Mutating a minibinder against a DUF306 domain-containing protein

The target was a DUF306 domain-containing protein, or possibly one domain of it.

Target sequence: MKLSSKKLLAALSLPMLMTACASNGDDVKEITAADLQHHNWSLISVDGKAVTAEEGQALPNLEVGEKMTANGNAGCNNFFGQAELKNNQFRIEKMALTMKMCMGESMDVEQAFSQTLSDWSDMTLTKDGLVLKNDAHTLTFKLSDWK

Starting binder sequence: GKSLKEQIIDLIEEFKEDYANGISEDEARDIFIEKLKELLKKYTLQELIDSYNNDMLDLQDYILDNADEIPNPSKLFIKLKGARIKRIKELANQ

This is the structural model for those sequences.
Amino acid sequence: MKLSSKKLLAALSLPMLMTACASNGDDVKEITAADLQHHNWSLISVDGKAVTAEEGQALPNLEVGEKMTANGNAGCNNFFGQAELKNNQFRIEKMALTMKMCMGESMDVEQAFSQTLSDWSDMTLTKDGLVLKNDAHTLTFKLSDWK
Amino acid sequence: GKSLKEQIIDLIEEFKEDYANGISEDEARDIFIEKLKELLKKYTLQELIDSYNNDMLDLQDYILDNADEIPNPSKLFIKLKGARIKRIKELANQ
């Protein structure tokens, strides 16, 4: 007596035991100006690549002020503009930068930073940080407020 | 002859005219960037560095002063700056 079986459907699917890759808190479902104002976020990655500060320098950052002004350092240069928030999408209108010329990775970071923030991107916000994402880039920030 | 800054201002004015004549903002911006890339090829590394240091703030101001006629003026300026830096880095790495 011989049993023969076809080995056609030995699909091994690993269970995905990943709890959400969420931060320490839930996403804010409807982001408001009040959620952004008076906070500072430090840029920790661009497109999954970690951003590191040079010795003695701070990370690039985004700060949103009382009248939805935006300012910070984009990597090489400082920037200013007017933040706009609509349906969890974010941009900085009339974004202006200082004009230092950096030749290293800080200029590459600045290009991704400024390209993302000068046009609409999808914002995901938690109590620990925010993510800005469009078709070209994903920027991940952590909350870095001071006291 | 015209300076690099004056030629870039001419390209910005061509962008405004293209858009006013019905070319989409994305296509007009692509045309601008391709013309800018060809213009930058005519200069040495040192000329491009010197020009950048002398004129980029004026170009930012020009674009922002013309914001009513330029769709998404920040995006145009960011791409202008990016193209100039890219060319400088290409030449510096030769």
């Amino acid at each position: 007596m011989k049993l023969s079986s076809k080995k056609l459907l030995a699909a091994l699917s690993l269970p995905m035991l990943m709890t959400a890759c969420a931060s320490n808190g839930d996403d804010v479902k409807e982001i408001t100006a009040a959620d952004l104002q008076h906070h500072n976020w430090s840029l920790i990655s661009v497109d999954g690549k970690a951003v590191t500060a040079e010795e003695g320098q701070a990370l690039p950052n985004l700060e949103v002020g009382e009248k939805m002004t935006a300012n910070g350092n984009a990597g090489c240069n400082n920037f200013f503009g007017q933040a706009e928030l609509k349906n969890n999408q974010f941009r900085i209108e009339k974004m202006a930068l200082t004009m230092k010329m950096c030749m290293g990775e800080s200029m590459d970071v600045e290009q991704a930073f400024s390209q993302t923030l000068s046009d609409w991107s999808d914002m995901t916000l938690t109590k620990d940080g925010l993510v800005l994402k469009n078709d070209a880039h994903t920027l991940t920030f952590k909350l870095s407020d001071w006291k | 002859g015209k300076s690099l800054k004056e030629q870039i201002i001419d390209l910005i004015e061509e962008f405004k005219e293209d858009y006013a004549n019905g070319i989409s903002e994305d296509e007009a911006r692509d045309i601008f960037i391709e013309k800018l890339k060809e213009l930058l090829k005519k200069y040495t590394l040192q000329e491009l560095i010197d020009s950048y240091n002398n004129d980029m703030l004026d170009l930012q101001d020009y674009i922002l002063d013309n914001a009513d006629e330029i769709p998404n003026p920040s995006k145009l300026f960011i791409k202008l700056k990016g193209a100039r830096i890219k060319r400088i880095k290409e030449l510096a790495n030769q």

All structures and binding outcomes described here were computed, and none was measured in an assay.

The first mutation, D26E, was predicted to be neutral for binding relative to the starting binder, which served as the reference (the best design so far). Neither acidic side chain held a lasting contact with the target from this site in binder helix 2. Elsewhere, binder I85 picked up target M101, but the reference was unchanged.

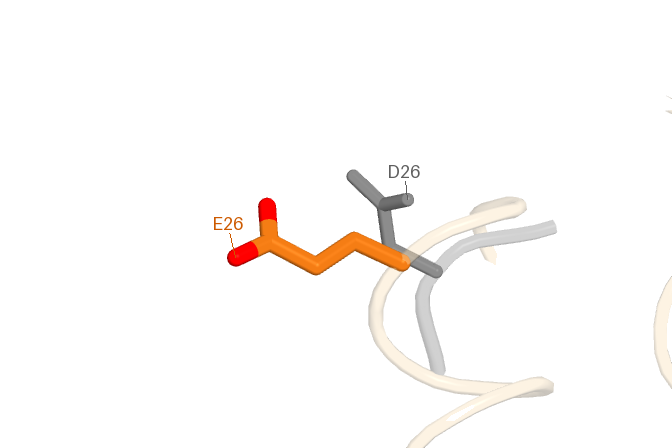
Close-up of D26E, with the old side chain gray and the new one orange; target residues, blue in these views, are too distant to appear. Dashes in these pictures mark polar contacts in a single prediction; the text counts only contacts that most of the models share.

The M56W variant lost a great deal of predicted affinity and was dropped. Binder M56, in helix 3, had rested against target M99, whereas with tryptophan the complex could not be modelled reliably. A rigid double ring may not fit where a slender, flexible methionine did.

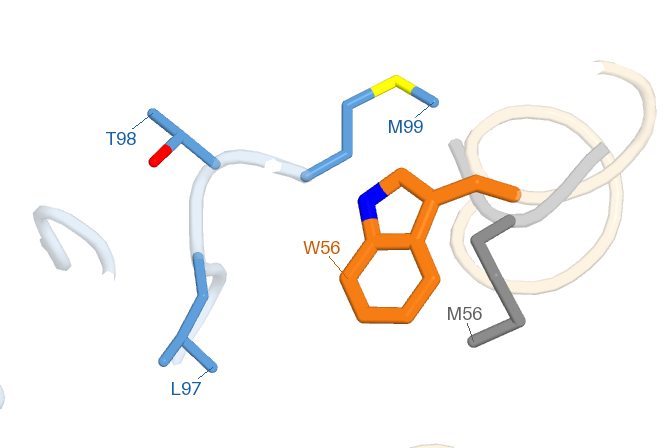
M56W with target L97, T98 and M99.

Variant K81H behaved in the model much like the reference and was not kept. Binder K81, in helix 4, had lain against target M99 and formed a salt bridge with target E110. Histidine gave up both and met target M107 instead, while binder Q60 lost touch with target M99. The new contact may have offset the losses, or the salt bridge may have been worth little.

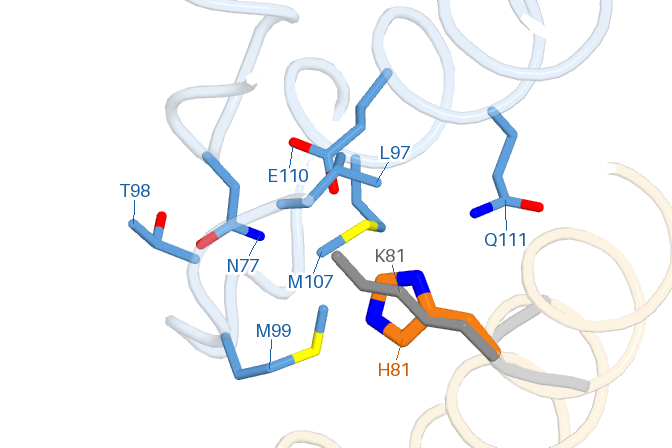
K81H with nearby target residues including M99, M107 and E110.

With A92L, the target was expected to be held about equally tightly. Near the end of binder helix 4, alanine had only grazed target M103, and leucine made fuller contact with it. However, binder I49 lost its contact with target M101, so the change may have amounted to a trade. The reference stood.

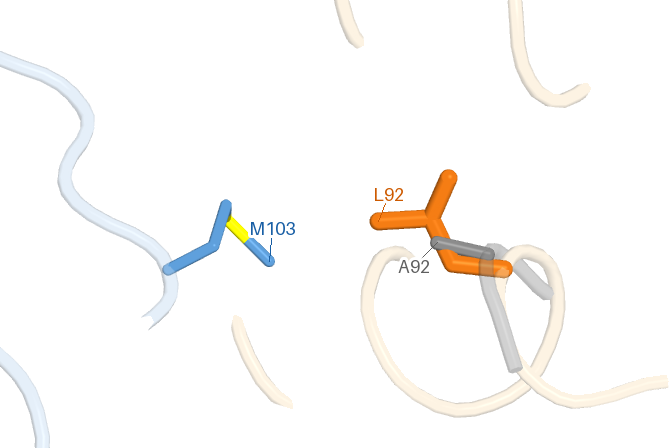
A92L with target M103.

Y52I was predicted to be highly unfavorable for binding and was rejected. The ring of binder Y52, in helix 3, had lain against target M101, and with isoleucine no dependable binding arrangement emerged. Methionine sits well against aromatic faces, and a shorter, branched side chain probably could not replace what tyrosine offered.

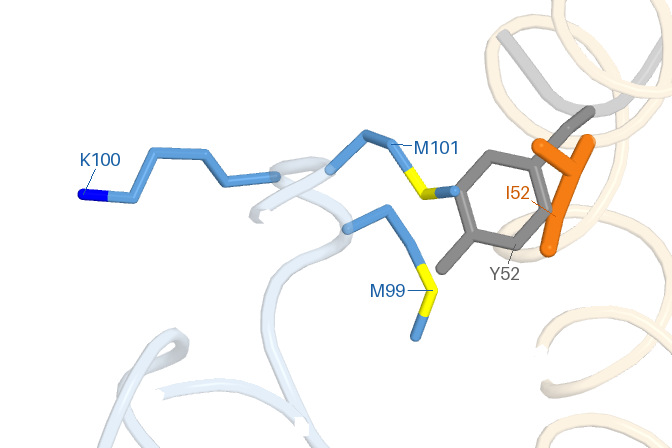
Y52I with target M99, K100 and M101.

The P73L variant gained predicted affinity and became the reference. Neither residue kept a steady contact with the target from this position in binder helix 4, but the neighboring binder S74 gained one with target S118. The benefit was presumably indirect: removing proline frees the backbone from its ring constraint, which may have let the start of the helix settle differently.

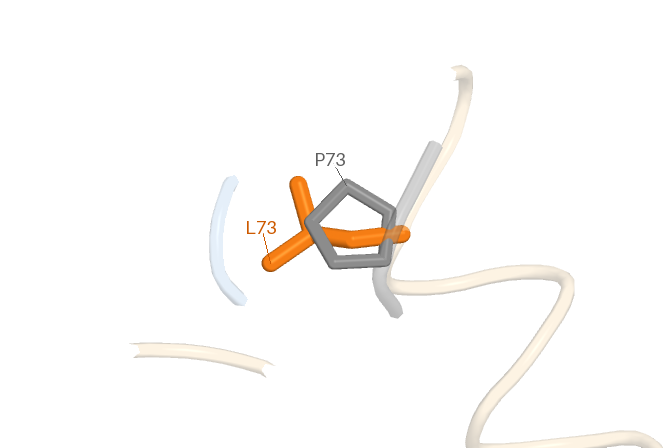
P73L, with no target residue near enough to be drawn.

Variant Y52F behaved as a compromised binder in the prediction and was set aside. Phenylalanine preserved the contact with target M101, and binder L73 even gained one with target K94. The contacts therefore did not explain the decline, although the comparison suggested that the tyrosine hydroxyl mattered in addition to the ring.

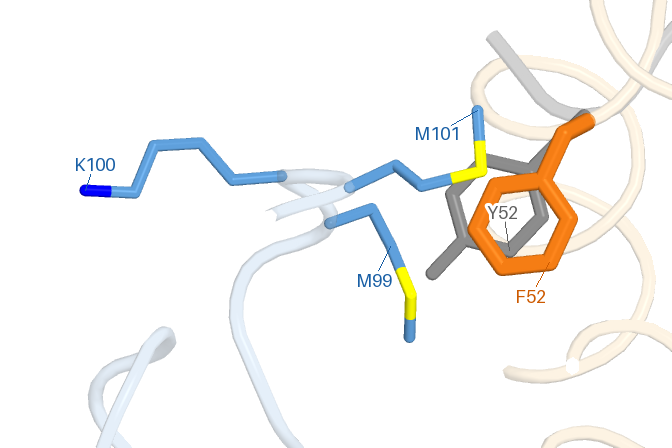
Y52F with target M99, K100 and M101.

With I85M, the target was predicted to be held more tightly, and the mutation joined P73L in the reference. In binder helix 4, isoleucine had contacted target M107, while methionine reached both M107 and M101. Binder S74 also gained a hydrogen bond to the backbone of target I92. A longer, unbranched side chain plausibly suited the span between these flexible, nonpolar target residues.

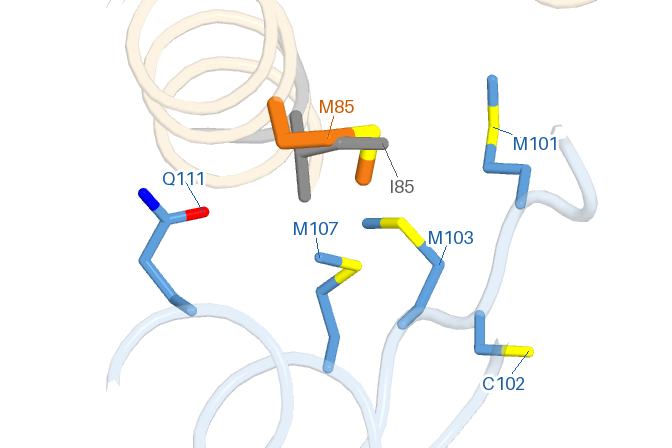
I85M with target M101, C102, M103, M107 and Q111.

T44S was neutral for predicted binding and was not carried forward. This position lay in a binder loop, where neither threonine nor serine engaged the target persistently. A contact between binder K89 and target M103, also seen in the starting design, reappeared without evident benefit.

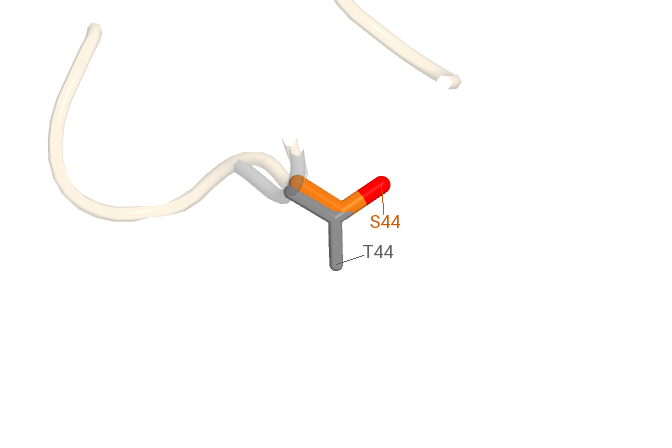
T44S, with no target residue within drawing distance.

The S74E variant lost much of its predicted affinity and was discarded. Binder S74, early in helix 4, had hydrogen-bonded to the backbone of target I92, K94 and M95 and touched target S118. Glutamate engaged only K94, through a backbone hydrogen bond and close contact. Binder N72 lost its hydrogen bond to target D119, binder F77 lost target L97, and binder I78 lost target S118.

A new salt bridge from binder D68 to target K94, and contact between binder K89 and target M103, did not compensate. A small hydroxyl can nestle against a backbone, whereas the longer, charged glutamate probably pushed this part of the interface apart.

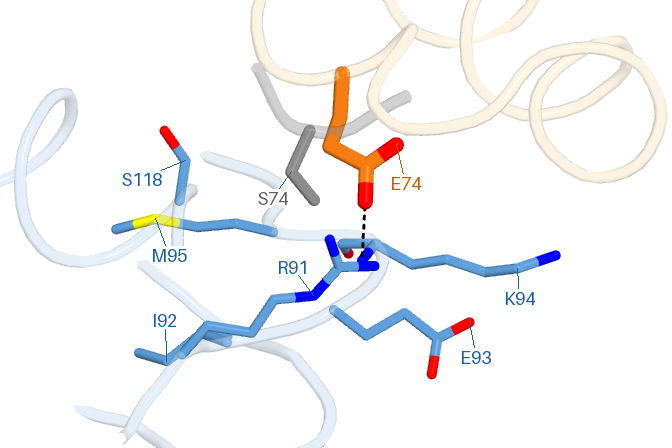
S74E with target R91, I92, E93, K94, M95 and S118.

Variant L57H was modelled as roughly equivalent to the reference, which stayed in place. Histidine sat against target M99 just as leucine had. This site in binder helix 3 apparently tolerated a more polar side chain that could still offer a surface to the methionine.

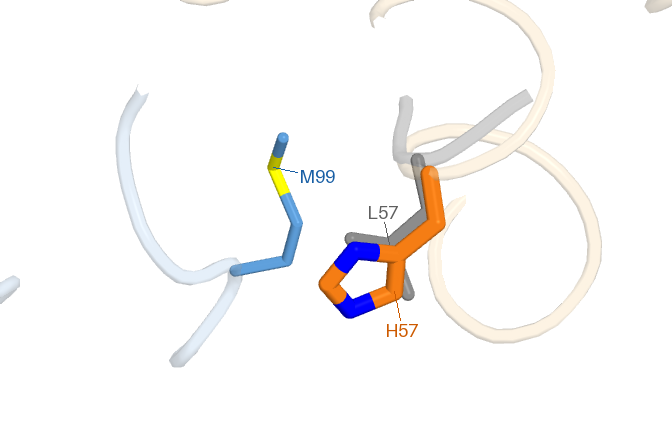
L57H with target M99.

When Y52F was made on the P73L/I85M reference, the target was expected to be held far more weakly, and tyrosine was retained. The ring again met target M101, but binder S74 lost its hydrogen bond to the backbone of target I92, and binder I78 lost target S118. These losses along another helix suggested that the hydroxyl helped position the binder, though how it did so was unclear.

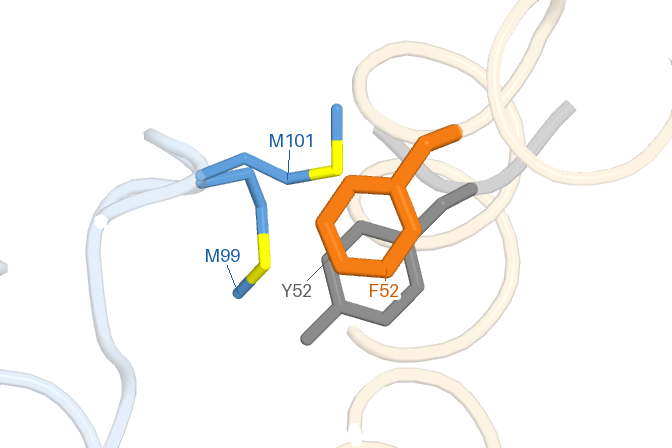
Y52F with target M99 and M101.

F77Y was strongly unfavorable for predicted binding and was not adopted. In binder helix 4, both phenylalanine and tyrosine contacted target L97 and M99, so the contacts alone gave no explanation. One possibility was that the added hydroxyl crowded a nonpolar site or was buried without a hydrogen-bonding partner.

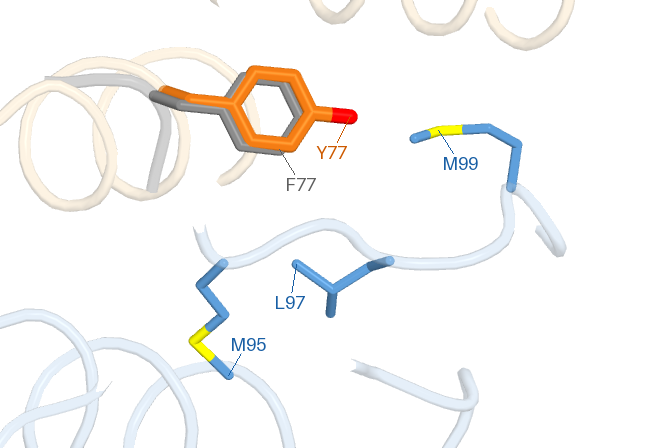
F77Y with target M95, L97 and M99.

The F77R variant suffered a large loss of predicted affinity and was also left behind. Where binder F77 had lain against target L97 and M99, arginine yielded no trustworthy model of the complex. Placing a long, charged side chain among nonpolar groups would probably cost hydration with little in return.

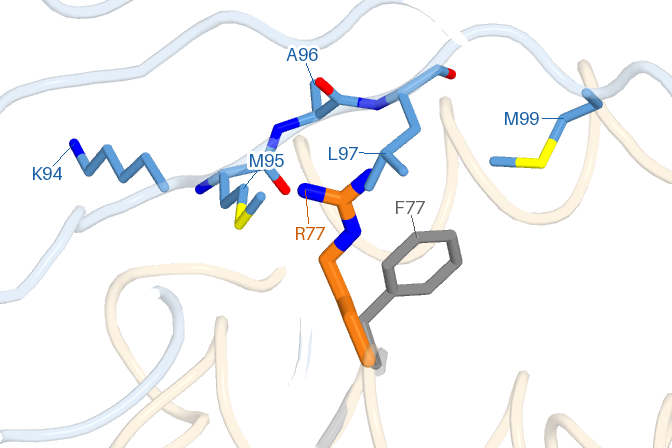
F77R laid onto the earlier design's pose, with target K94, M95, A96, L97 and M99.

Variant Q60I behaved as a severely compromised binder in the calculation, and glutamine stayed. Binder Q60, in helix 3, had contacted target A96 and M99 while hydrogen-bonding to the backbone of target L97. With isoleucine, the binder could not be placed with confidence. Isoleucine has no polar side-chain group, so losing that hydrogen bond was a likely cause, perhaps along with its branched shape.

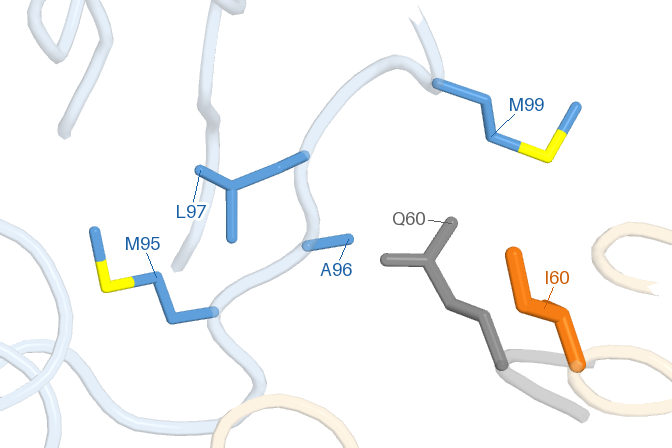
Q60I with target M95, A96, L97 and M99.

With I78E, the target was predicted to be held much more weakly, so the mutation was rejected. Binder I78, in helix 4, had fitted against S114, Q115 and S118 on a target helix, and glutamate left the binding arrangement uncertain. Although those target residues are polar, their surface seemed to favor a closely fitting nonpolar side chain over a charge.

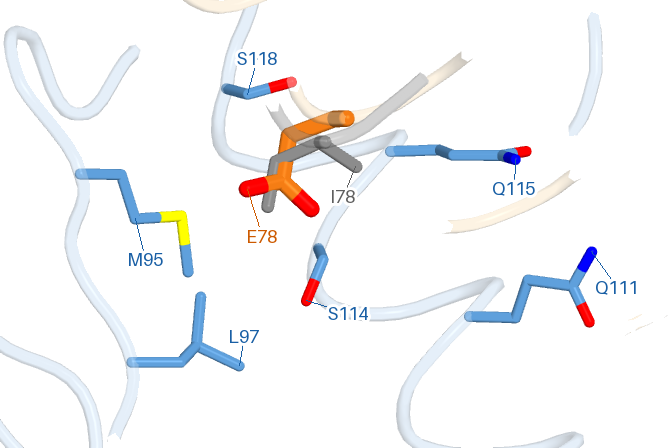
I78E with target residues including L97, S114, Q115 and S118.

F77L was predicted to be favorable for binding and entered the reference. Phenylalanine had pressed against target L97 and M99, while leucine only brushed target M95, A96, L97 and M99. Meanwhile, binder I78 gained contact with target L97. Taken with the tyrosine and arginine variants, this suggested that the site preferred a smaller nonpolar residue, perhaps because it let the neighboring side chain move closer.

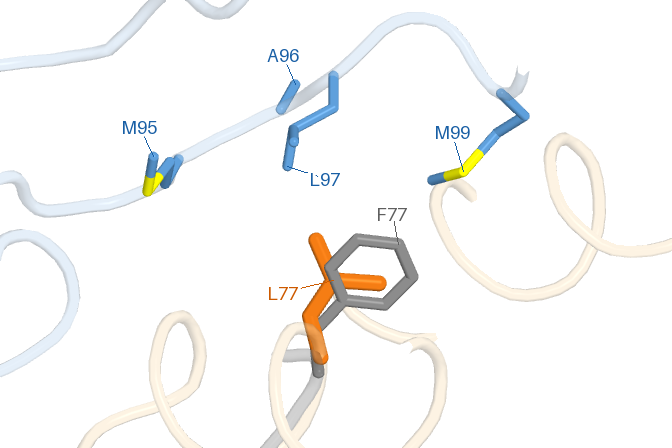
F77L with target M95, A96, L97 and M99.

The I78L variant lost predicted affinity by a wide margin and was not kept. In this reference, binder I78 contacted target M95, L97, S114, Q115 and S118, and leucine failed to maintain the contacts with M95 and Q115. The two residues are isomers, so the site apparently depended on where the side chain branched as well as on its nonpolar character.

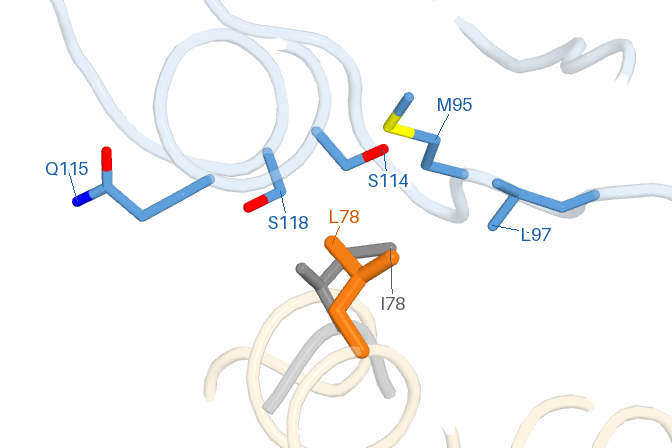
I78L with target M95, L97, S114, Q115 and S118.

The best design overall was P73L/F77L/I85M. It was predicted to bind far better than the starting binder, and its interface was modelled with confidence.

Final binder sequence: GKSLKEQIIDLIEEFKEDYANGISEDEARDIFIEKLKELLKKYTLQELIDSYNNDMLDLQDYILDNADEIPNLSKLLIKLKGARMKRIKELANQ

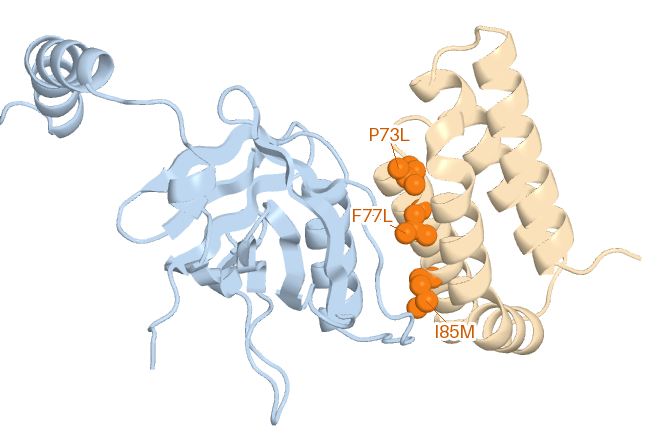
The final complex, with the target pale blue, the binder pale orange and the side chains that differ from the start as orange spheres.

Overall, the predictions favored a binder whose helices 3 and 4 covered the target's methionine-rich loop and the adjacent helix. Target M99 and M101 were best served by tyrosine at binder position 52, with flexible methionines at 56 against M99 and at 85 spanning M101 and M107. Isoleucine was preferred at binder position 78, between the loop and target S114, Q115 and S118, with the modest bulk of leucine at 77 and leucine in place of proline at 73.

The predictions also favored polar side chains able to reach the target's backbone: binder Q60 for target L97, and the small binder S74 for target I92, K94 and M95. Salt bridges from binder K75, K81 and K89 to target D119, E110 and D108 remained in the final model, though only the one from K81 was tested, and it appeared replaceable. Binder positions 26, 44, 57 and 92 tolerated the mutations tried. The changes to avoid in the binder, by these predictions, were charge at 74, 77 or 78, a bulky ring at 56, loss of the amide at 60, and even close substitutes such as phenylalanine at 52, tyrosine at 77 or leucine at 78.